A binding site made of small residues, aromatic rings and scattered charges poses an awkward chemical problem. Glycine, alanine and serine offer little side chain to grip, and covering a charged group means taking away some of its water. The target here, a bacterial DUF4440 domain-containing protein, presented that mixture across helices, strands and loops, and the binder was a nanobody. All structures and outcomes described here were predicted by computer, and none was measured in an experiment.

The target sequence: MKELENYILSVNTCDEALIREVWSAQDICSMIFPKGEIEGLQAIIDSFYHGAMAQYEKRKLQQDAVKIQEFGDITIVRFYWTLYAIMRDSGEHIINKGRETQVYRSFPTGKKLIHVHYSRLP

The starting nanobody: QVQLQESGGGLVQPGGSLRLSCAASGFTVSSYQMSWVRQAPGEGREWVSSIHPRGSSTYYADSVKGRFTIARDNVKNTLYLLMDSLKSDDTAVYYCARFDQETMYYSWGQGTQVTVSS

A model of the two together, with the target as the first chain:
Amino acid sequence: MKELENYILSVNTCDEALIREVWSAQDICSMIFPKGEIEGLQAIIDSFYHGAMAQYEKRKLQQDAVKIQEFGDITIVRFYWTLYAIMRDSGEHIINKGRETQVYRSFPTGKKLIHVHYSRLP
Amino acid sequence: QVQLQESGGGLVQPGGSLRLSCAASGFTVSSYQMSWVRQAPGEGREWVSSIHPRGSSTYYADSVKGRFTIARDNVKNTLYLLMDSLKSDDTAVYYCARFDQETMYYSWGQGTQVTVSS
């Protein structure tokens, strides 16, 4: 699914133009993570991309076991992920694993991401 | 209690320079990712720069690279933004912000106005 690949690239690059292409500009977007949640696209850009992801010098997010369900103009994507990253301040290599549900809305221009819920694997 | 107080804003001509300060209390500046964020009139917030807690790595928006420098003074517990080669589109309220990695919440200052007038 190309939209999921673009999301992954947005995480790997933190490129703001790509981020705004991936996420819906027309919906209230949201993200749930293990210790809280973020509502609004600008808040997601600030906290997830420029906050959490920016602590890494390099990032490589990989999806696995992708399942896609379509319900009219809504698409639900569920997958496992692995993040390989290098801490910007220490150079420490990290490997984090989790599961994720994403919700997309269909527009004439393509599917746009409106919601992410992820958890960490033990 | 976390407190952030920005200062150093003002009116400056294009090509001029300013140094913004953010005095912090209730936490140690060097222990957190600290950021500058700006908001122009009628616009959304735009991230400007961040400095990371341990290695002092810095990160900048493309629009300010080579012109702005983020720095901190751990003795004074103060964050700085050194702005050079200012342009009219740098006109904004500049906010100092602390990022909490565990909660993904920002703590914000009250902002300081920078006006670049030709």

Residues are numbered sequentially along each chain, without an antibody numbering scheme. Each design was made from the incumbent, the best design up to that point, and compared with it.

The first design changed M to W at position 104, in CDR3, the nanobody's third binding loop. The starting nanobody could not be placed reliably on the target, so the methionine had no assignable partners. If this change were made, the prediction ran, binding would probably be compromised. The variant's placement was also uncertain, leaving no contacts to explain the result, and the start remained the incumbent.

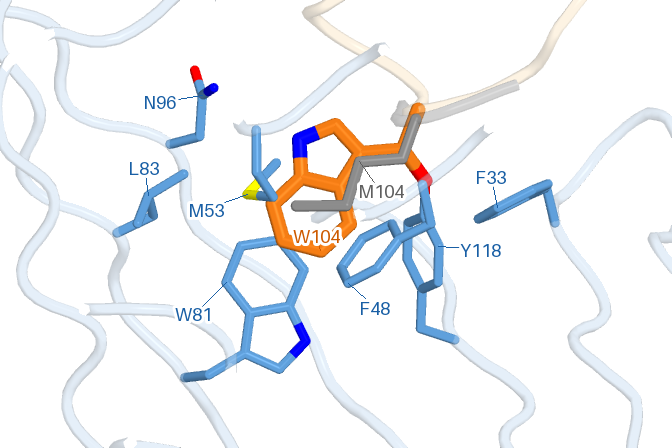
M to W at position 104, with the old binder laid onto the new pose, the old side chain in gray, the new one in orange, and target residues including F33, F48 and Y118 in blue. In every panel, a dashed line is a polar contact in that particular model; the text follows the consensus of the predictions, so the two can differ.

Another CDR3 design changed Y to F at position 106, where the tyrosine likewise had no known partners. Assessed for binding to the target, this variant was predicted to hold more strongly than the incumbent, and it took over. The complex now had a credible arrangement, with F106 resting against the target's helical residues D46 and S47. Phenylalanine is tyrosine without the hydroxyl, so the ring may have suited a spot where that polar group was hard to accommodate.

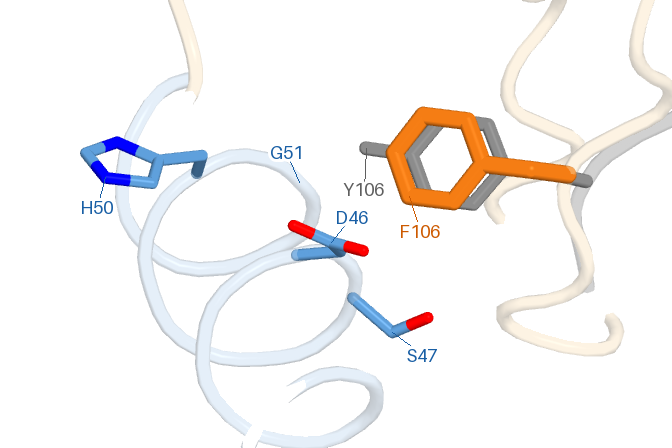
Y to F at position 106, beside target D46, S47, H50 and G51.

That ring, lying against target D46 and S47, was then exchanged by F to T at position 106. Think of this as a predicted downgrade to binding. The nanobody lost its well-defined placement, perhaps because a short, branched threonine could not cover the same surface. F106 stayed.

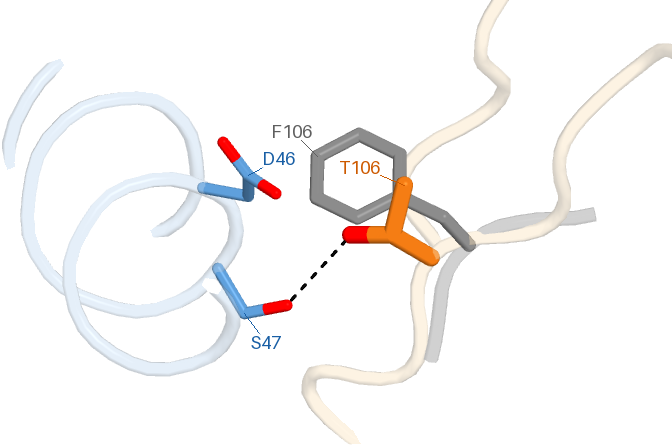
F to T at position 106, with target D46 and S47.

One design combined P to R at position 53, in CDR2, with M to F at position 104. The proline had grazed target D89, while the methionine lay against target F33 and A52 and made a backbone hydrogen bond to target S47. If both changes were made, binding would be expected to suffer badly. No dependable arrangement emerged. Losing proline's rigidity or forcing in a stiff ring could each have been responsible, but neither change was tested alone.

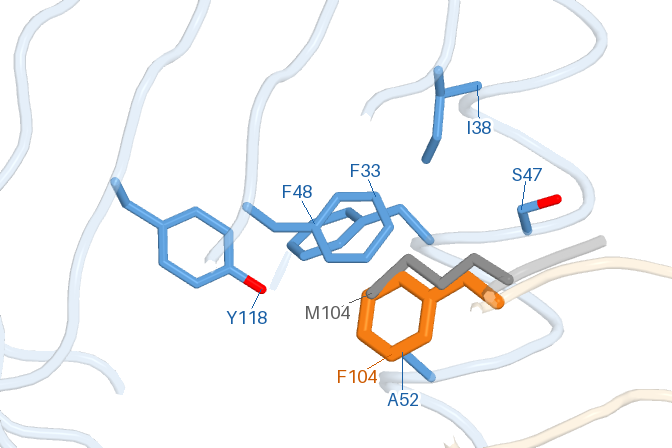
M to F at position 104, among target F33, I38, S47, F48, A52 and Y118.

M to W at position 104 was then tried with F106 present, replacing the methionine that touched target F33 and A52. In the computed assessment, the variant bound about as strongly as the incumbent, which kept its place. Tryptophan preserved those contacts and the backbone hydrogen bond to target S47, and also reached target I38 and F48. Elsewhere, binder Q101 settled against target Q55 and hydrogen-bonded to it. The indole apparently fitted this hydrophobic patch, yet the added contacts brought no clear advantage.

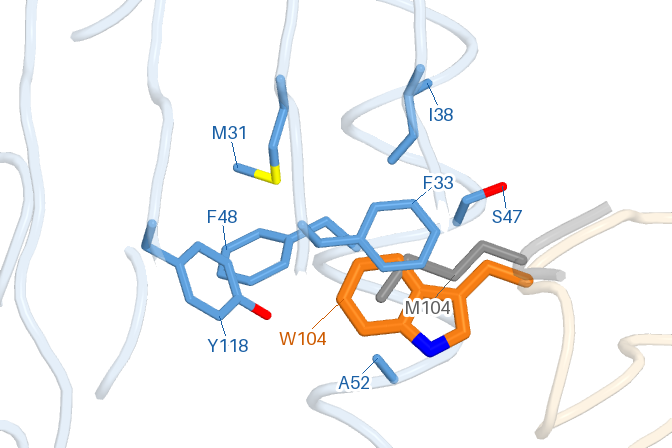
M to W at position 104, with target residues including F33, I38, F48 and A52.

The next design paired T to M at position 103 with M to W at position 104. The threonine had only brushed target F33, and the methionine had rested on target F33 and A52. Think of the pair as an upgrade to predicted binding, and both changes were carried forward. W104 contacted target F33, F48 and A52 and kept the backbone bond to target S47. M103 lightly touched target F33 and K35, and binder E102 came against that lysine. Since tryptophan alone had been neutral, M103 probably contributed, at least alongside W104, possibly by adjusting how the loop sat.

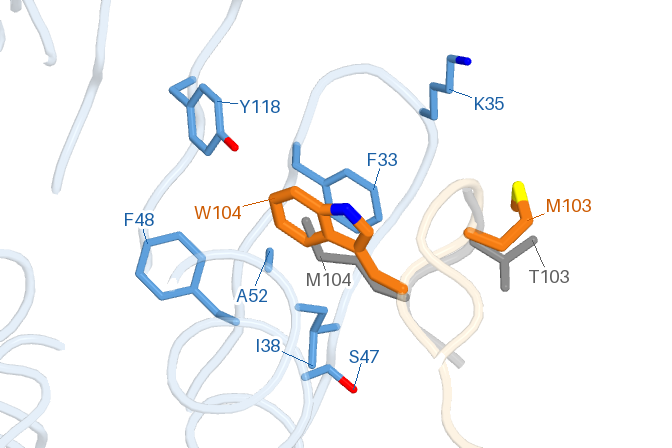
T to M at position 103 and M to W at position 104, near target F33, K35, F48 and A52.

W to L at position 104 put an aliphatic side chain where the indole had met target F33, F48 and A52. If this change were made, modelled binding would probably be severely compromised. Leucine retained target F33 and A52 and the backbone bond to S47, but it fell short of F48, and binder E102 parted from target K35. Reach may have mattered, though it could not be the whole story: methionine had also missed F48 and had matched tryptophan when position 103 was threonine. Leucine's branched shape or its different neighbor may have added to the cost.

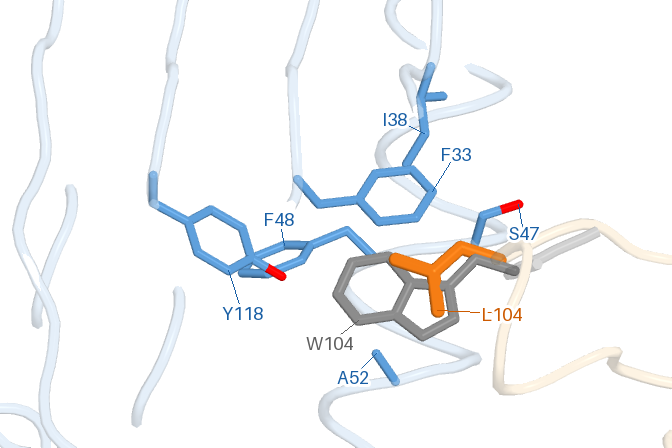
W to L at position 104, facing target F33, S47, F48 and A52.

Next door, Y to P at position 105 replaced a tyrosine that made only glancing contact with target S47. Judged on binding to the target, the variant was predicted to be far weaker than the incumbent, and its position became uncertain. Proline restricts the backbone and lacks an amide hydrogen, so it may have distorted the stretch connecting binder W104 and F106.

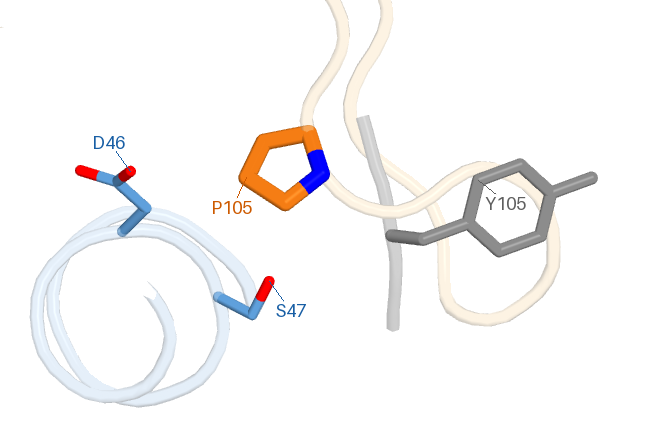
Y to P at position 105, with the variant laid onto the earlier design's pose beside target D46 and S47.

In CDR2, G to Y at position 55 added a large side chain where glycine had no consistent contact with the target. Think of it as a neutral change for computed binding. The tyrosine lay against target D89 and S90, but covering these polar residues may have returned little more than it cost in displaced water. The glycine was retained.

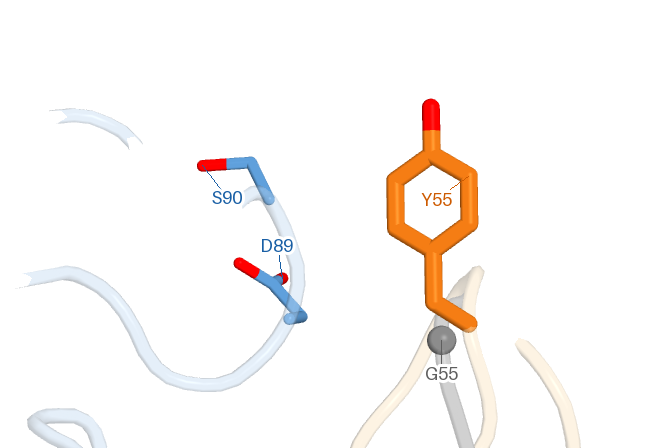
G to Y at position 55, next to target D89 and S90.

Q to L at position 33, in CDR1, came together with S to W at position 57, in CDR2. The glutamine had hydrogen-bonded to the backbone of target H50, and the serine had sat against target R88. If these changes were made, binding would be expected to weaken greatly. The variant had no trustworthy placement. Leucine's side chain could not supply that hydrogen bond, and tryptophan might have crowded the target loop, but their effects could not be separated.

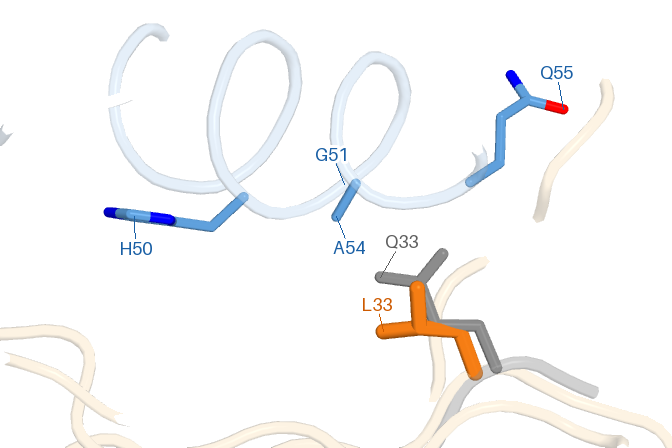
Q to L at position 33, with target H50, G51, A54 and Q55.

Back in CDR3, F to M at position 99 replaced a ring lying across target S47, G51 and A52. When binding was assessed, the variant was predicted to hold far less strongly than the incumbent, and no settled complex appeared. Such small target residues leave the helix backbone exposed, and a flat, rigid ring plausibly covered it better than a flexible chain could.

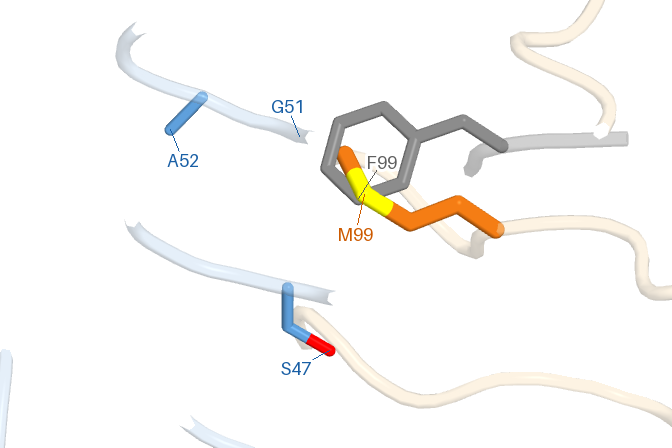
F to M at position 99, over target S47, G51 and A52.

F to P at position 106 revisited the phenylalanine beside target D46 and S47. Think of this as a steep downgrade in predicted binding. The nanobody could no longer be positioned with confidence. As with threonine, the aromatic surface was gone, and proline may also have bent the loop unfavorably.

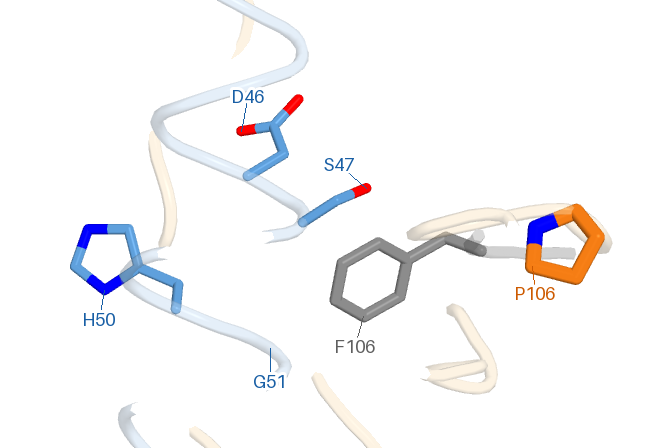
F to P at position 106, with the variant superimposed on the earlier design's pose near target D46, S47, H50 and G51.

W to R at position 104 exchanged the indole touching target F33, F48 and A52 for a long, positively charged side chain. If this change were made, the modelling suggested, binding would be heavily compromised. There was no reliable geometry to inspect, but a charge among those nonpolar residues would probably have lost water without finding a compensating partner.

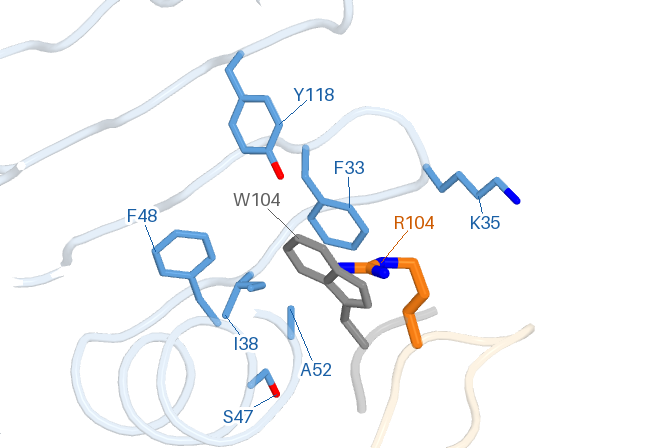
W to R at position 104, with the variant laid onto the earlier design's pose among target F33, K35, F48 and A52.

R to N at position 54 altered a CDR2 arginine that leaned against target D89. Assessed against the target, the variant was predicted to bind more strongly than the incumbent and replaced it. The asparagine had no persistent target contact, and binder H52 lost a hydrogen bond to the backbone of target A54. The contacts therefore did not explain the gain, although it showed that an arginine near an aspartate need not be the favored choice.

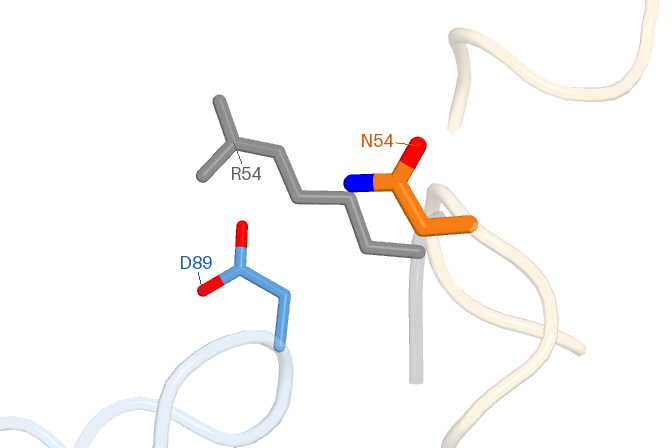
R to N at position 54, near target D89.

With N54 in place, F to Y at position 99 added a hydroxyl to the ring covering target S47, G51 and A52. Think of that addition as a major downgrade to expected binding. The arrangement of the complex became doubtful. A close fit against the helix may have left the hydroxyl neither room nor a partner. Together with the methionine result, this suggested a need for both phenylalanine's shape and its nonpolar edge.

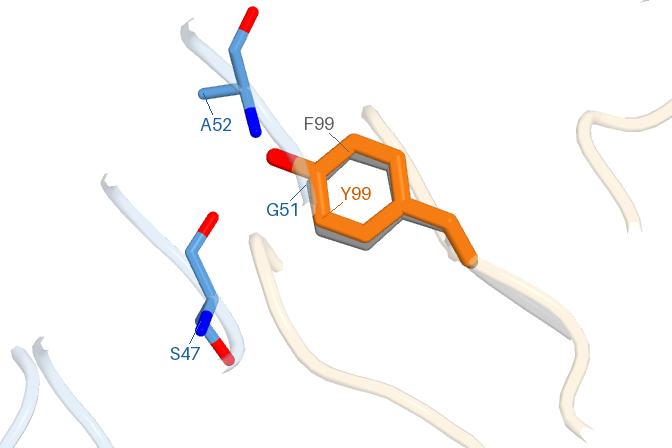
F to Y at position 99, with the variant overlaid on the earlier design's pose at target S47, G51 and A52.

Q to T at position 33 shortened the side chain that hydrogen-bonded to the backbone of target H50 and, in this incumbent, also rested on target G51. If this change were made, predicted binding would probably fall sharply. No convincing placement survived. Threonine can form hydrogen bonds, but it was likely too short to make this one. Here the change stood alone, giving firmer evidence for glutamine than the earlier paired design had.

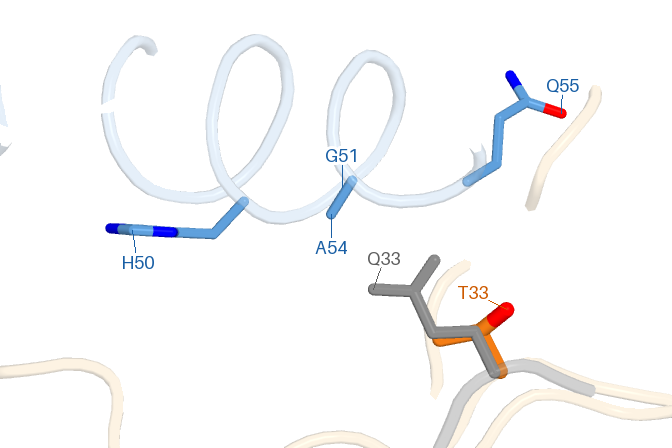
Q to T at position 33, beside target H50, G51, A54 and Q55.

H to F at position 52 replaced a CDR2 histidine that contacted target A54 and R88. On computed binding to the target, the variant came out stronger than the incumbent, and the change was kept. Phenylalanine held both contacts and added target Q55. The histidine had already lost its hydrogen bond, so a larger, less polar ring may have been better suited to the alanine and the hydrocarbon portions of the glutamine and arginine.

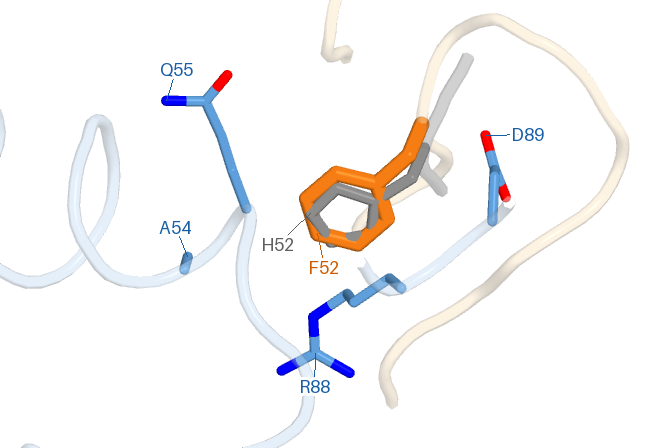
H to F at position 52, among target A54, Q55, R88 and D89.

That design was the best overall, with a confidently modelled interface and far better predicted binding than the start. It carried H to F at position 52, R to N at position 54, T to M at position 103, M to W at position 104 and Y to F at position 106.

Its sequence: QVQLQESGGGLVQPGGSLRLSCAASGFTVSSYQMSWVRQAPGEGREWVSSIFPNGSSTYYADSVKGRFTIARDNVKNTLYLLMDSLKSDDTAVYYCARFDQEMWYFSWGQGTQVTVSS

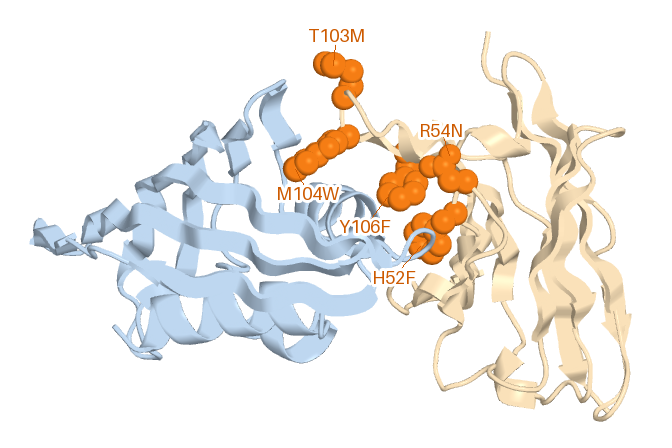
The whole final complex, with the target in pale blue, the binder in pale orange, and side chains that differ from the start as orange spheres.

For this target, the predictions favored an aromatic CDR3. Binder F99 covered target S47, G51 and A52, while binder F106 spread over target D46, S47, H50 and G51, and both positions preferred phenylalanine to every alternative tried. Position 104 called for a large hydrophobic side chain at the patch formed by target F33, F48 and A52, with a backbone hydrogen bond to target S47. Tryptophan served best in the company of M103 and F106, having brought no benefit as a single change.

Around that core, the predictions favored a glutamine at binder position 33, long enough to reach the backbone of target H50, a phenylalanine at 52 against target A54, Q55 and R88, and asparagine over arginine at 54. In the final model, binder N54 did touch target D89, and binder S57 met target R88 and D89. Salt bridges joined binder E102 to target K35 and framework R45 to target D46, while framework W47 lay against target D46 and H50, though those three binder residues were never varied.

The changes to avoid, on these predictions, were hydroxyls on the rings at 99 and 106, loss of either ring, proline at 105 or 106, leucine or arginine at 104, and a shorter side chain at 33. Extra contact alone was a poor guide, and the favored side chains were generally those whose shape and polarity suited the surface beneath them.